Engineer: The target is a bacterial DUF3761 domain-containing protein, or possibly one domain of it: MSVAAQTPAAQPVAKQGACPSGYHSSGNYCTPSSANARFALPHVGSCPSGYHTSGAYCLASSGGAKAAIVKSGSCPSGYHTSGAYCLRN

The starting binder is a nanobody: EVQLVESGGGLVQTGDSLRLSCAASGSTSDIFAMAWFRQAPGKQRELVARVYSDGTTEYADFAKVRFTISRDTAKQTVYLQMSSLRPEDTAVYYCAVYRFVDVYWGQGTQVTVSS

Co-folded model of the target and the binder:
Amino acid sequence: MSVAAQTPAAQPVAKQGACPSGYHSSGNYCTPSSANARFALPHVGSCPSGYHTSGAYCLASSGGAKAAIVKSGSCPSGYHTSGAYCLRN
Amino acid sequence: EVQLVESGGGLVQTGDSLRLSCAASGSTSDIFAMAWFRQAPGKQRELVARVYSDGTTEYADFAKVRFTISRDTAKQTVYLQMSSLRPEDTAVYYCAVYRFVDVYWGQGTQVTVSS
Repeated sequence: MSVAAQTPAAQPVAKQGACPSGYHSSGNYCTPSSANARFALPHVGSCPSGYHTSGAYCLASSGGAKAAIVKSGSCPSGYHTSGAYCLRN
Repeated sequence: EVQLVESGGGLVQTGDSLRLSCAASGSTSDIFAMAWFRQAPGKQRELVARVYSDGTTEYADFAKVRFTISRDTAKQTVYLQMSSLRPEDTAVYYCAVYRFVDVYWGQGTQVTVSS
């Protein structure tokens, strides 16, 4: 496929209130429980390119979303800064 | 670029205890969670327990009383202590490690509990 980086599969995300669609609450995390779960980030700033705001989260939109993590200090190798997030290069 | 080595499986009898281990090596400094899953013949893989880097743990309902997950951060090793084993616990148990946006899986270790 000649698109940008593939959208990552849904994974546990730190819970910030109600969990995103397709996730269930598990302690301090929201955990994917449905094949329809989209990769989610905590909404801690403007959502990165390829994501949209959904409640307290940024959800990967179809196509084009790069893997991302919440920025904590410098971004790790293989990622670059994008606002409050590190995006995979 | 995370390698996982599972051990501790085997054949045991109803009521026995067993401790599974999973050692992570390679690029382990940014692991945020480690987990055990299991898959019985003809069933879907299911979460048994997960432990997060902040020490938070979670358990499937069937595991809450009888199983304990723990992590040795110095060794980057996750353990599953299983007590009061029953035949329905028979499955292949898989270690999973979460690093950044990636999930790494072990090869699985067979646990068989006879009547």

Where do they meet?

Analyst: With each chain numbered sequentially, the binder's CDR2 lies against the target's Pro12, Ser26 and Tyr29. CDR3 reaches the target's Gln11, Pro12, Phe39, Ala67, Ile69, Pro76 and Arg88. All structures and binding changes here come from a computational model's assessment of predicted interfaces, not from measurement.

Engineer: What does the binder's Tyr52 to Leu do, in CDR2?

Analyst: Predicted binding stays about the same, so the start remains the running best. Leucine covers the target's Pro12 and Tyr29 as tyrosine does, suggesting that a nonpolar surface is enough here. The binder's Ser53 and Asp54 gain hydrogen bonds to the target, with no net benefit.

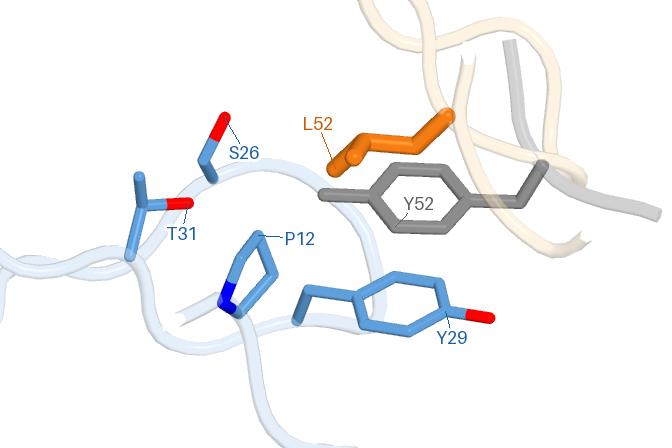
Tyr52 to Leu near Pro12 and Tyr29, with the old side chain gray, the new one orange and target residues blue. These views use one predicted model apiece and draw its polar contacts as dashes; the text follows the consensus of the predictions, so the two can differ.

Engineer: And Val101 to Leu, in CDR3?

Analyst: That is predicted to diminish binding. Valine rests against the target's Phe39 and Ala67 while its backbone hydrogen-bonds to Gln11. The mutant has no reliable placement, so I can only infer that the longer side chain fits poorly.

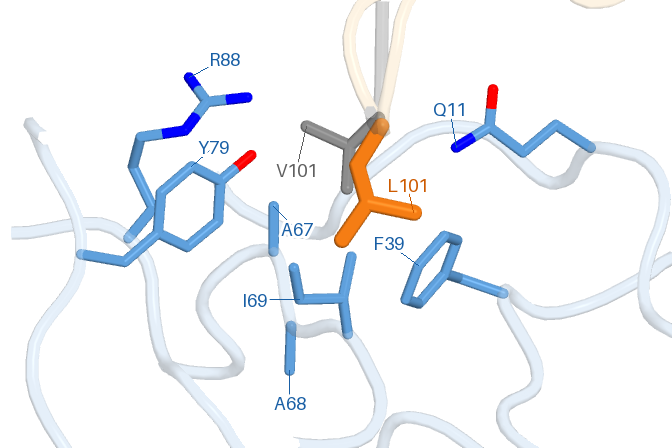
Val101 to Leu beside the target's Gln11, Phe39 and Ala67.

Engineer: What about Glu58 to Asp with Val101 to Phe?

Analyst: The pair is also predicted to diminish binding, and the model cannot settle on a complex. Aspartate may fall short of the target's Ser26, which glutamate hydrogen-bonds, and phenylalanine may crowd valine's space. Either could be responsible.

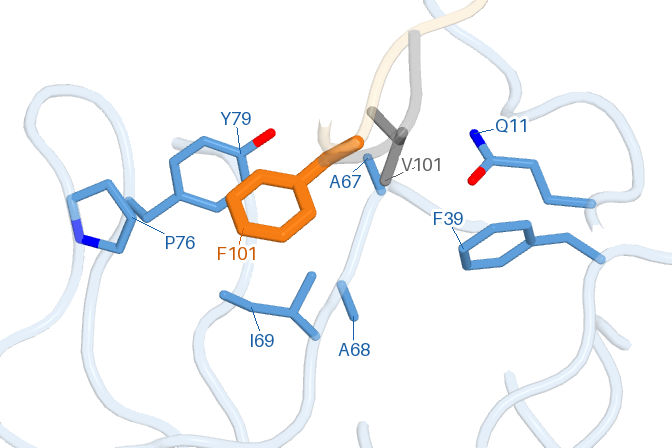
Val101 to Phe among the target's Gln11, Phe39, Ala67 and Ile69.

Engineer: What happens with Phe32 to Trp, in CDR1?

Analyst: It is predicted to boost binding greatly and becomes the running best. Phenylalanine only grazes the target's Gln11 and Pro12, whereas tryptophan lies against Pro12 and Tyr29. Its broader ring probably fills a gap, and proline pairs well with aromatic faces. Elsewhere, the binder's Glu58 gains a hydrogen bond to Thr31, Val101 trades Phe39 for Tyr79, and Tyr98 leaves Pro12.

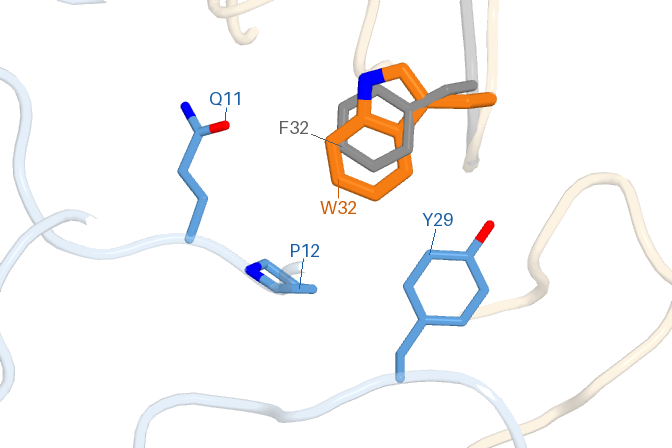
Phe32 to Trp with the target's Gln11, Pro12 and Tyr29.

Engineer: With Trp32 in place, how do Thr56 to Ile and Val101 to Pro fare together?

Analyst: They are predicted to diminish binding sharply. Thr56 in CDR2 only skims the target's Ser26, Gly27 and Asn28, while Val101 is set against Ala67, Ala68 and Tyr79. No dependable arrangement emerges, and this mutant alone cannot separate the two effects.

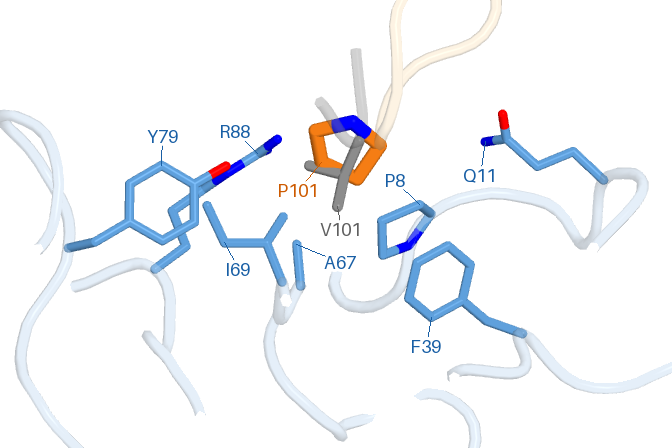
Val101 to Pro near the target's Gln11, Ala67 and Tyr79.

Engineer: And Asp54 to Leu, in CDR2?

Analyst: This mutation is predicted to diminish binding heavily. In the running best, aspartate hydrogen-bonds to the target's Asn28, which a leucine side chain cannot do. A greasy group may suit this polar spot badly or disturb the binder's loop, but the mutant's position is too uncertain to tell.

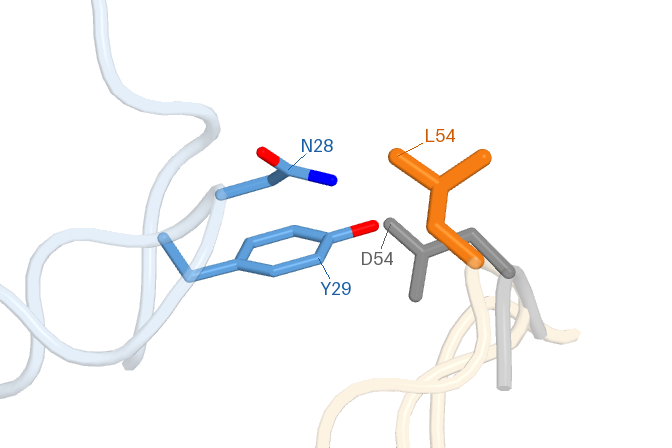
Asp54 to Leu next to the target's Asn28 and Tyr29.

Engineer: What does Thr56 to Gln do?

Analyst: It leaves predicted binding essentially level and is not kept. Glutamine reaches farther than threonine, hydrogen-bonding to the target's backbone at Ser26 and Asn28 and touching Gly27 and Tyr29. Meanwhile the binder's Asp54 loses its bond to Asn28, so gains and losses may cancel.

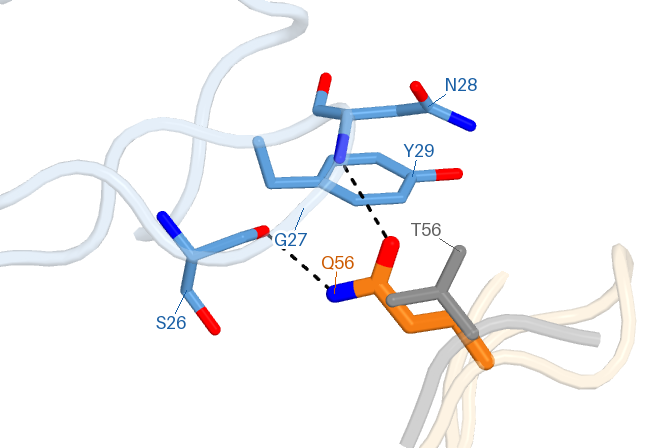
Thr56 to Gln alongside the target's Ser26, Gly27, Asn28 and Tyr29.

Engineer: How about Phe100 to Pro, in CDR3?

Analyst: Proline there is predicted to diminish binding severely, with no trustworthy complex to inspect. Phenylalanine covers the target's nonpolar Ile69 and Pro76. Proline offers much less surface and restricts the backbone, and both could matter.

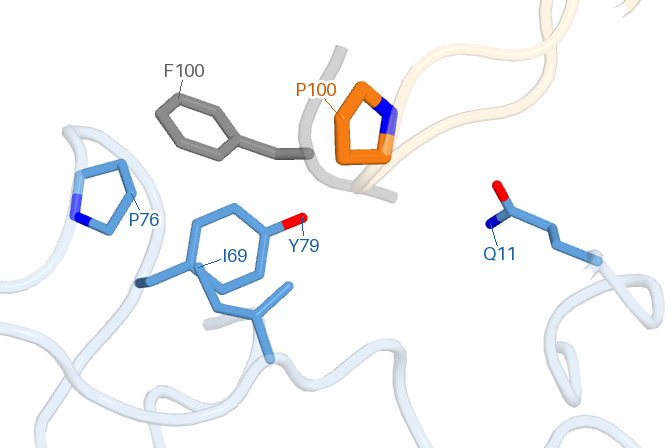
Phe100 to Pro by the target's Ile69, Pro76 and Tyr79.

Engineer: And Val101 to Pro alone?

Analyst: Even alone, it is predicted to diminish binding greatly, so it could account for the earlier pair's result. The backbone bond to the target's Gln11 survives, but the residue exchanges Ala68 and Tyr79 for Pro8, Phe39 and Ile69. The binder's Phe100 also loses Pro76, and CDR2 contacts shift. Proline's rigid ring plausibly changes how CDR3 sits.

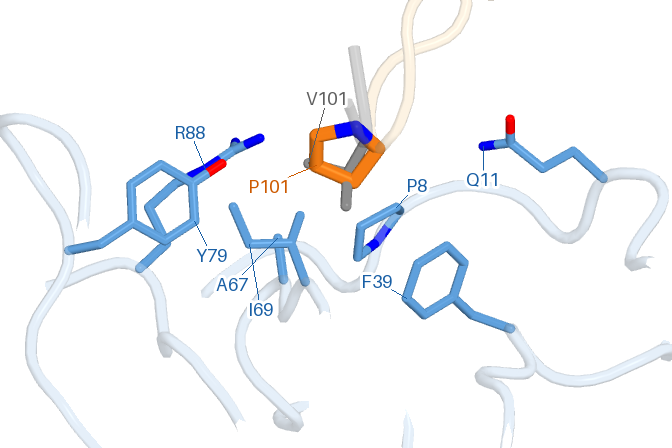
Val101 to Pro amid the target's Pro8, Gln11, Phe39, Ala67 and Ile69.

Engineer: What about Phe100 to Tyr?

Analyst: Binding is predicted to hold roughly steady, and Phe100 stays. Tyrosine meets the target's Ile69 and Pro76 just as phenylalanine does, though the binder's Val101 loses touch with Tyr79. The ring seems to do the work, with nothing gained from the hydroxyl.

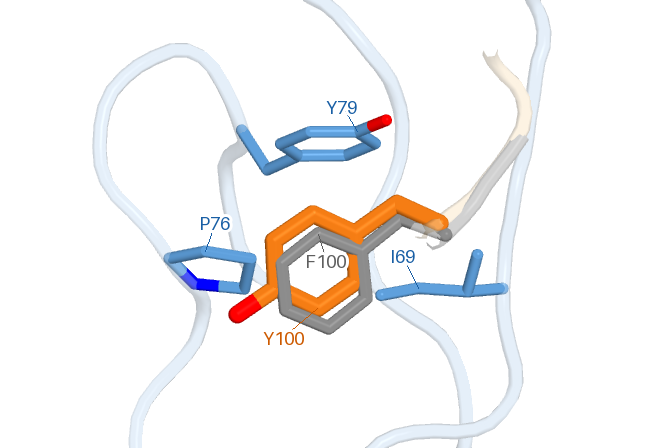
Phe100 to Tyr facing the target's Ile69, Pro76 and Tyr79.

Engineer: And Val101 to Ala?

Analyst: Alanine is predicted to boost binding and joins Trp32 in the running best. It keeps valine's contacts with the target's Ala67, Ala68 and Tyr79 and the backbone bond to Gln11, while its backbone now also bonds to Tyr79. The binder's Tyr98 gains contact with Gln11 and Pro12, although Asp54 lets go of Asn28. A small side chain probably lets the loop nestle closer without proline's constraint, which also fits the leucine result.

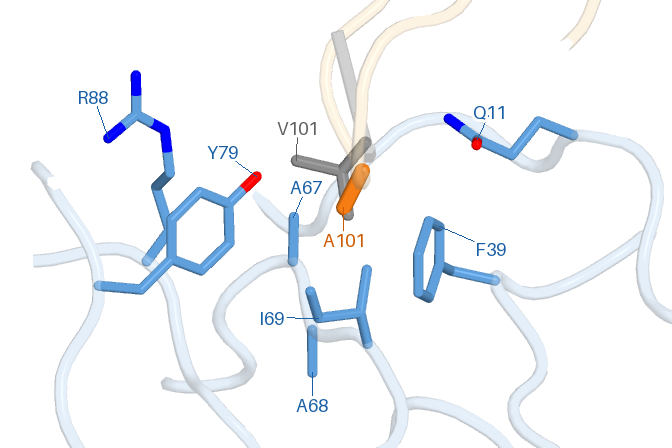
Val101 to Ala with the target's Gln11, Ala67, Ala68 and Tyr79.

Engineer: From there, what do Ser53 to Lys and Phe100 to Gly do?

Analyst: Together they are predicted to diminish binding drastically. Position 53 makes no lasting contact either way. Phe100 now covers the target's Ile69, Pro76 and Tyr79, whereas glycine merely brushes the surface, and the binder's Ala101 slips off Ala68 and Tyr79. Losing the ring is the likelier cause, though lysine is not tested alone.

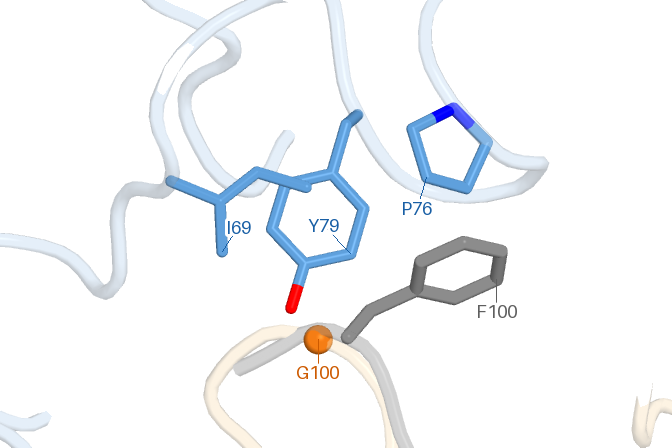
Phe100 to Gly opposite the target's Ile69, Pro76 and Tyr79.

Engineer: What about Trp32 to His with Val103 to Tyr?

Analyst: This mutant is predicted to diminish binding steeply and cannot be placed reliably. Histidine is smaller and more polar than tryptophan, so it may cover the target's Pro12 and Tyr29 poorly. Val103 in CDR3 hardly reaches Gln11, but a bulky tyrosine there could cause its own trouble.

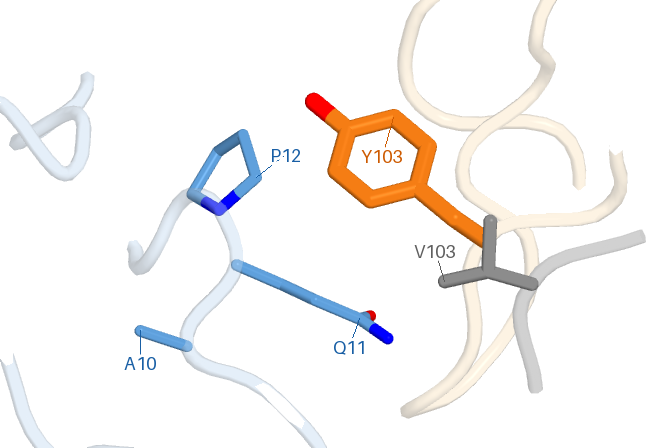
Val103 to Tyr near the target's Ala10, Gln11 and Pro12.

Engineer: And Arg50 to Lys with Asp102 to Phe?

Analyst: The combination is predicted to diminish binding greatly. Arg50 in CDR2 leans on the target's Pro12, while Asp102 in CDR3 hydrogen-bonds to Tyr79 and forms a salt bridge with Arg88. Neither replacement holds a contact, and the nanobody docks differently. Removing the charge pair is a plausible cause, but the mutations are not separated.

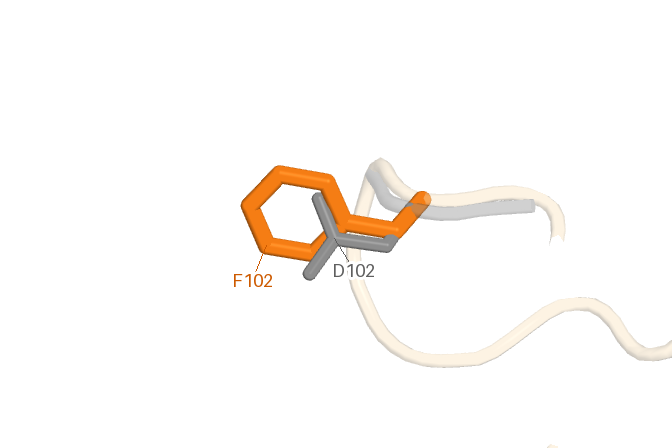
Asp102 to Phe, with the old binder laid onto the new pose and no target residue close enough to draw.

Engineer: How do Arg50 to Tyr and Tyr52 to Phe fare?

Analyst: They are predicted to boost binding, and both enter the running best. Each keeps its predecessor's contacts, with the target's Pro12 and, for position 52, Tyr29, and each now reaches Thr31. The binder's Asp54 regains its bond to Asn28. The neighboring rings seem to cover this patch more fully, though neither can take the credit alone.

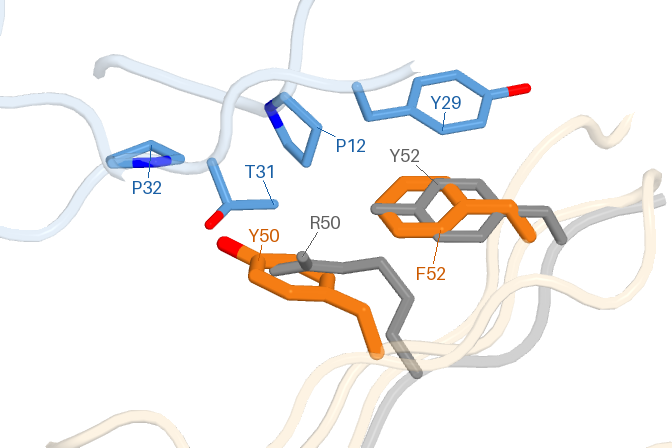
Arg50 to Tyr and Tyr52 to Phe with the target's Pro12, Tyr29, Thr31 and Pro32.

Engineer: What does Glu58 to Asn do?

Analyst: Predicted binding hardly moves, so Glu58 stays. Both residues touch the target's Ser26 and Thr31, but the hydrogen bond switches from Ser26 to Thr31, and the binder's Thr57 backbone picks up Ser26. The negative charge appears dispensable between these hydroxyl groups.

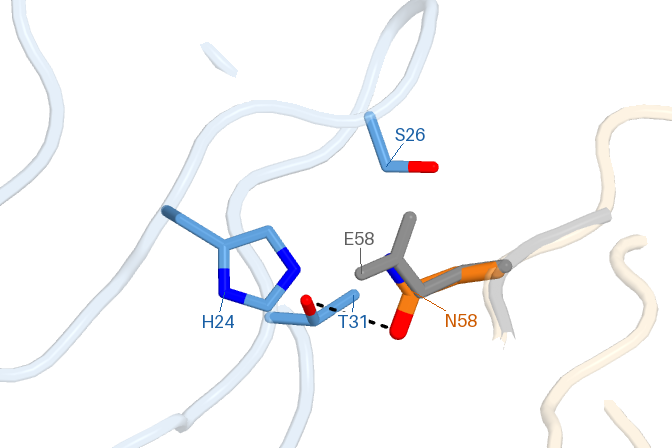
Glu58 to Asn beside the target's His24, Ser26 and Thr31.

Engineer: And Tyr50 to Phe?

Analyst: It is predicted to diminish binding sharply, so Tyr50 stays. Both rings contact the target's Pro12 and Thr31, which leaves the drop unexplained. The hydroxyl is the only chemical difference, but no hydrogen bond from it to the target appears.

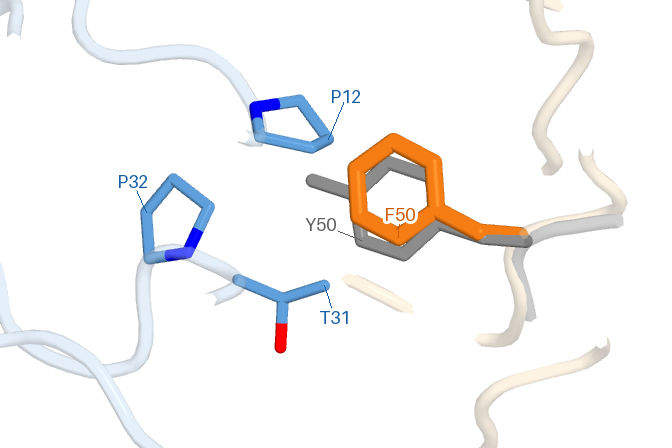
Tyr50 to Phe near the target's Pro12, Thr31 and Pro32.

Engineer: Which design comes out best overall?

Analyst: The one carrying Phe32 to Trp, Arg50 to Tyr, Tyr52 to Phe and Val101 to Ala. Its interface is confidently modelled, and it is predicted to bind far better than the start.

Its sequence is: EVQLVESGGGLVQTGDSLRLSCAASGSTSDIWAMAWFRQAPGKQRELVAYVFSDGTTEYADFAKVRFTISRDTAKQTVYLQMSSLRPEDTAVYYCAVYRFADVYWGQGTQVTVSS

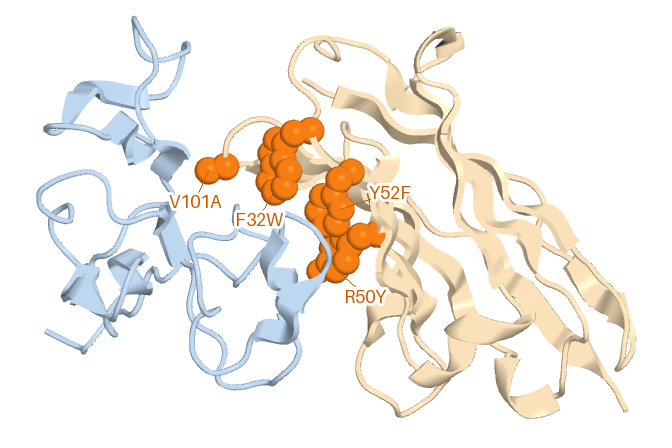
The whole final complex, with the target pale blue, the binder pale orange and side chains that differ from the start as orange spheres.

Engineer: So what does this target want from a binder?

Analyst: The predictions favor aromatic cover over the target's Pro12, Tyr29 and Thr31, using tryptophan at binder position 32, tyrosine at 50 and phenylalanine at 52, though 52 looks more forgiving. Beside that patch, they favor polar residues: aspartate at 54 near the target's Asn28, and glutamate or asparagine at 58 near Ser26 and Thr31.

In CDR3, Tyr98 lies against the target's Gln11 and Pro12. The predictions favor phenylalanine or tyrosine at 100 over Ile69 and Pro76, and a small alanine at 101 whose backbone can bond to Gln11 and Tyr79. Aspartate at 102 complements the target's Arg88, although its contribution is never isolated.

They argue against proline at 100 or 101, side chains larger than valine at 101, leucine at 54, and removing the ring at 100 or the hydroxyl at 50.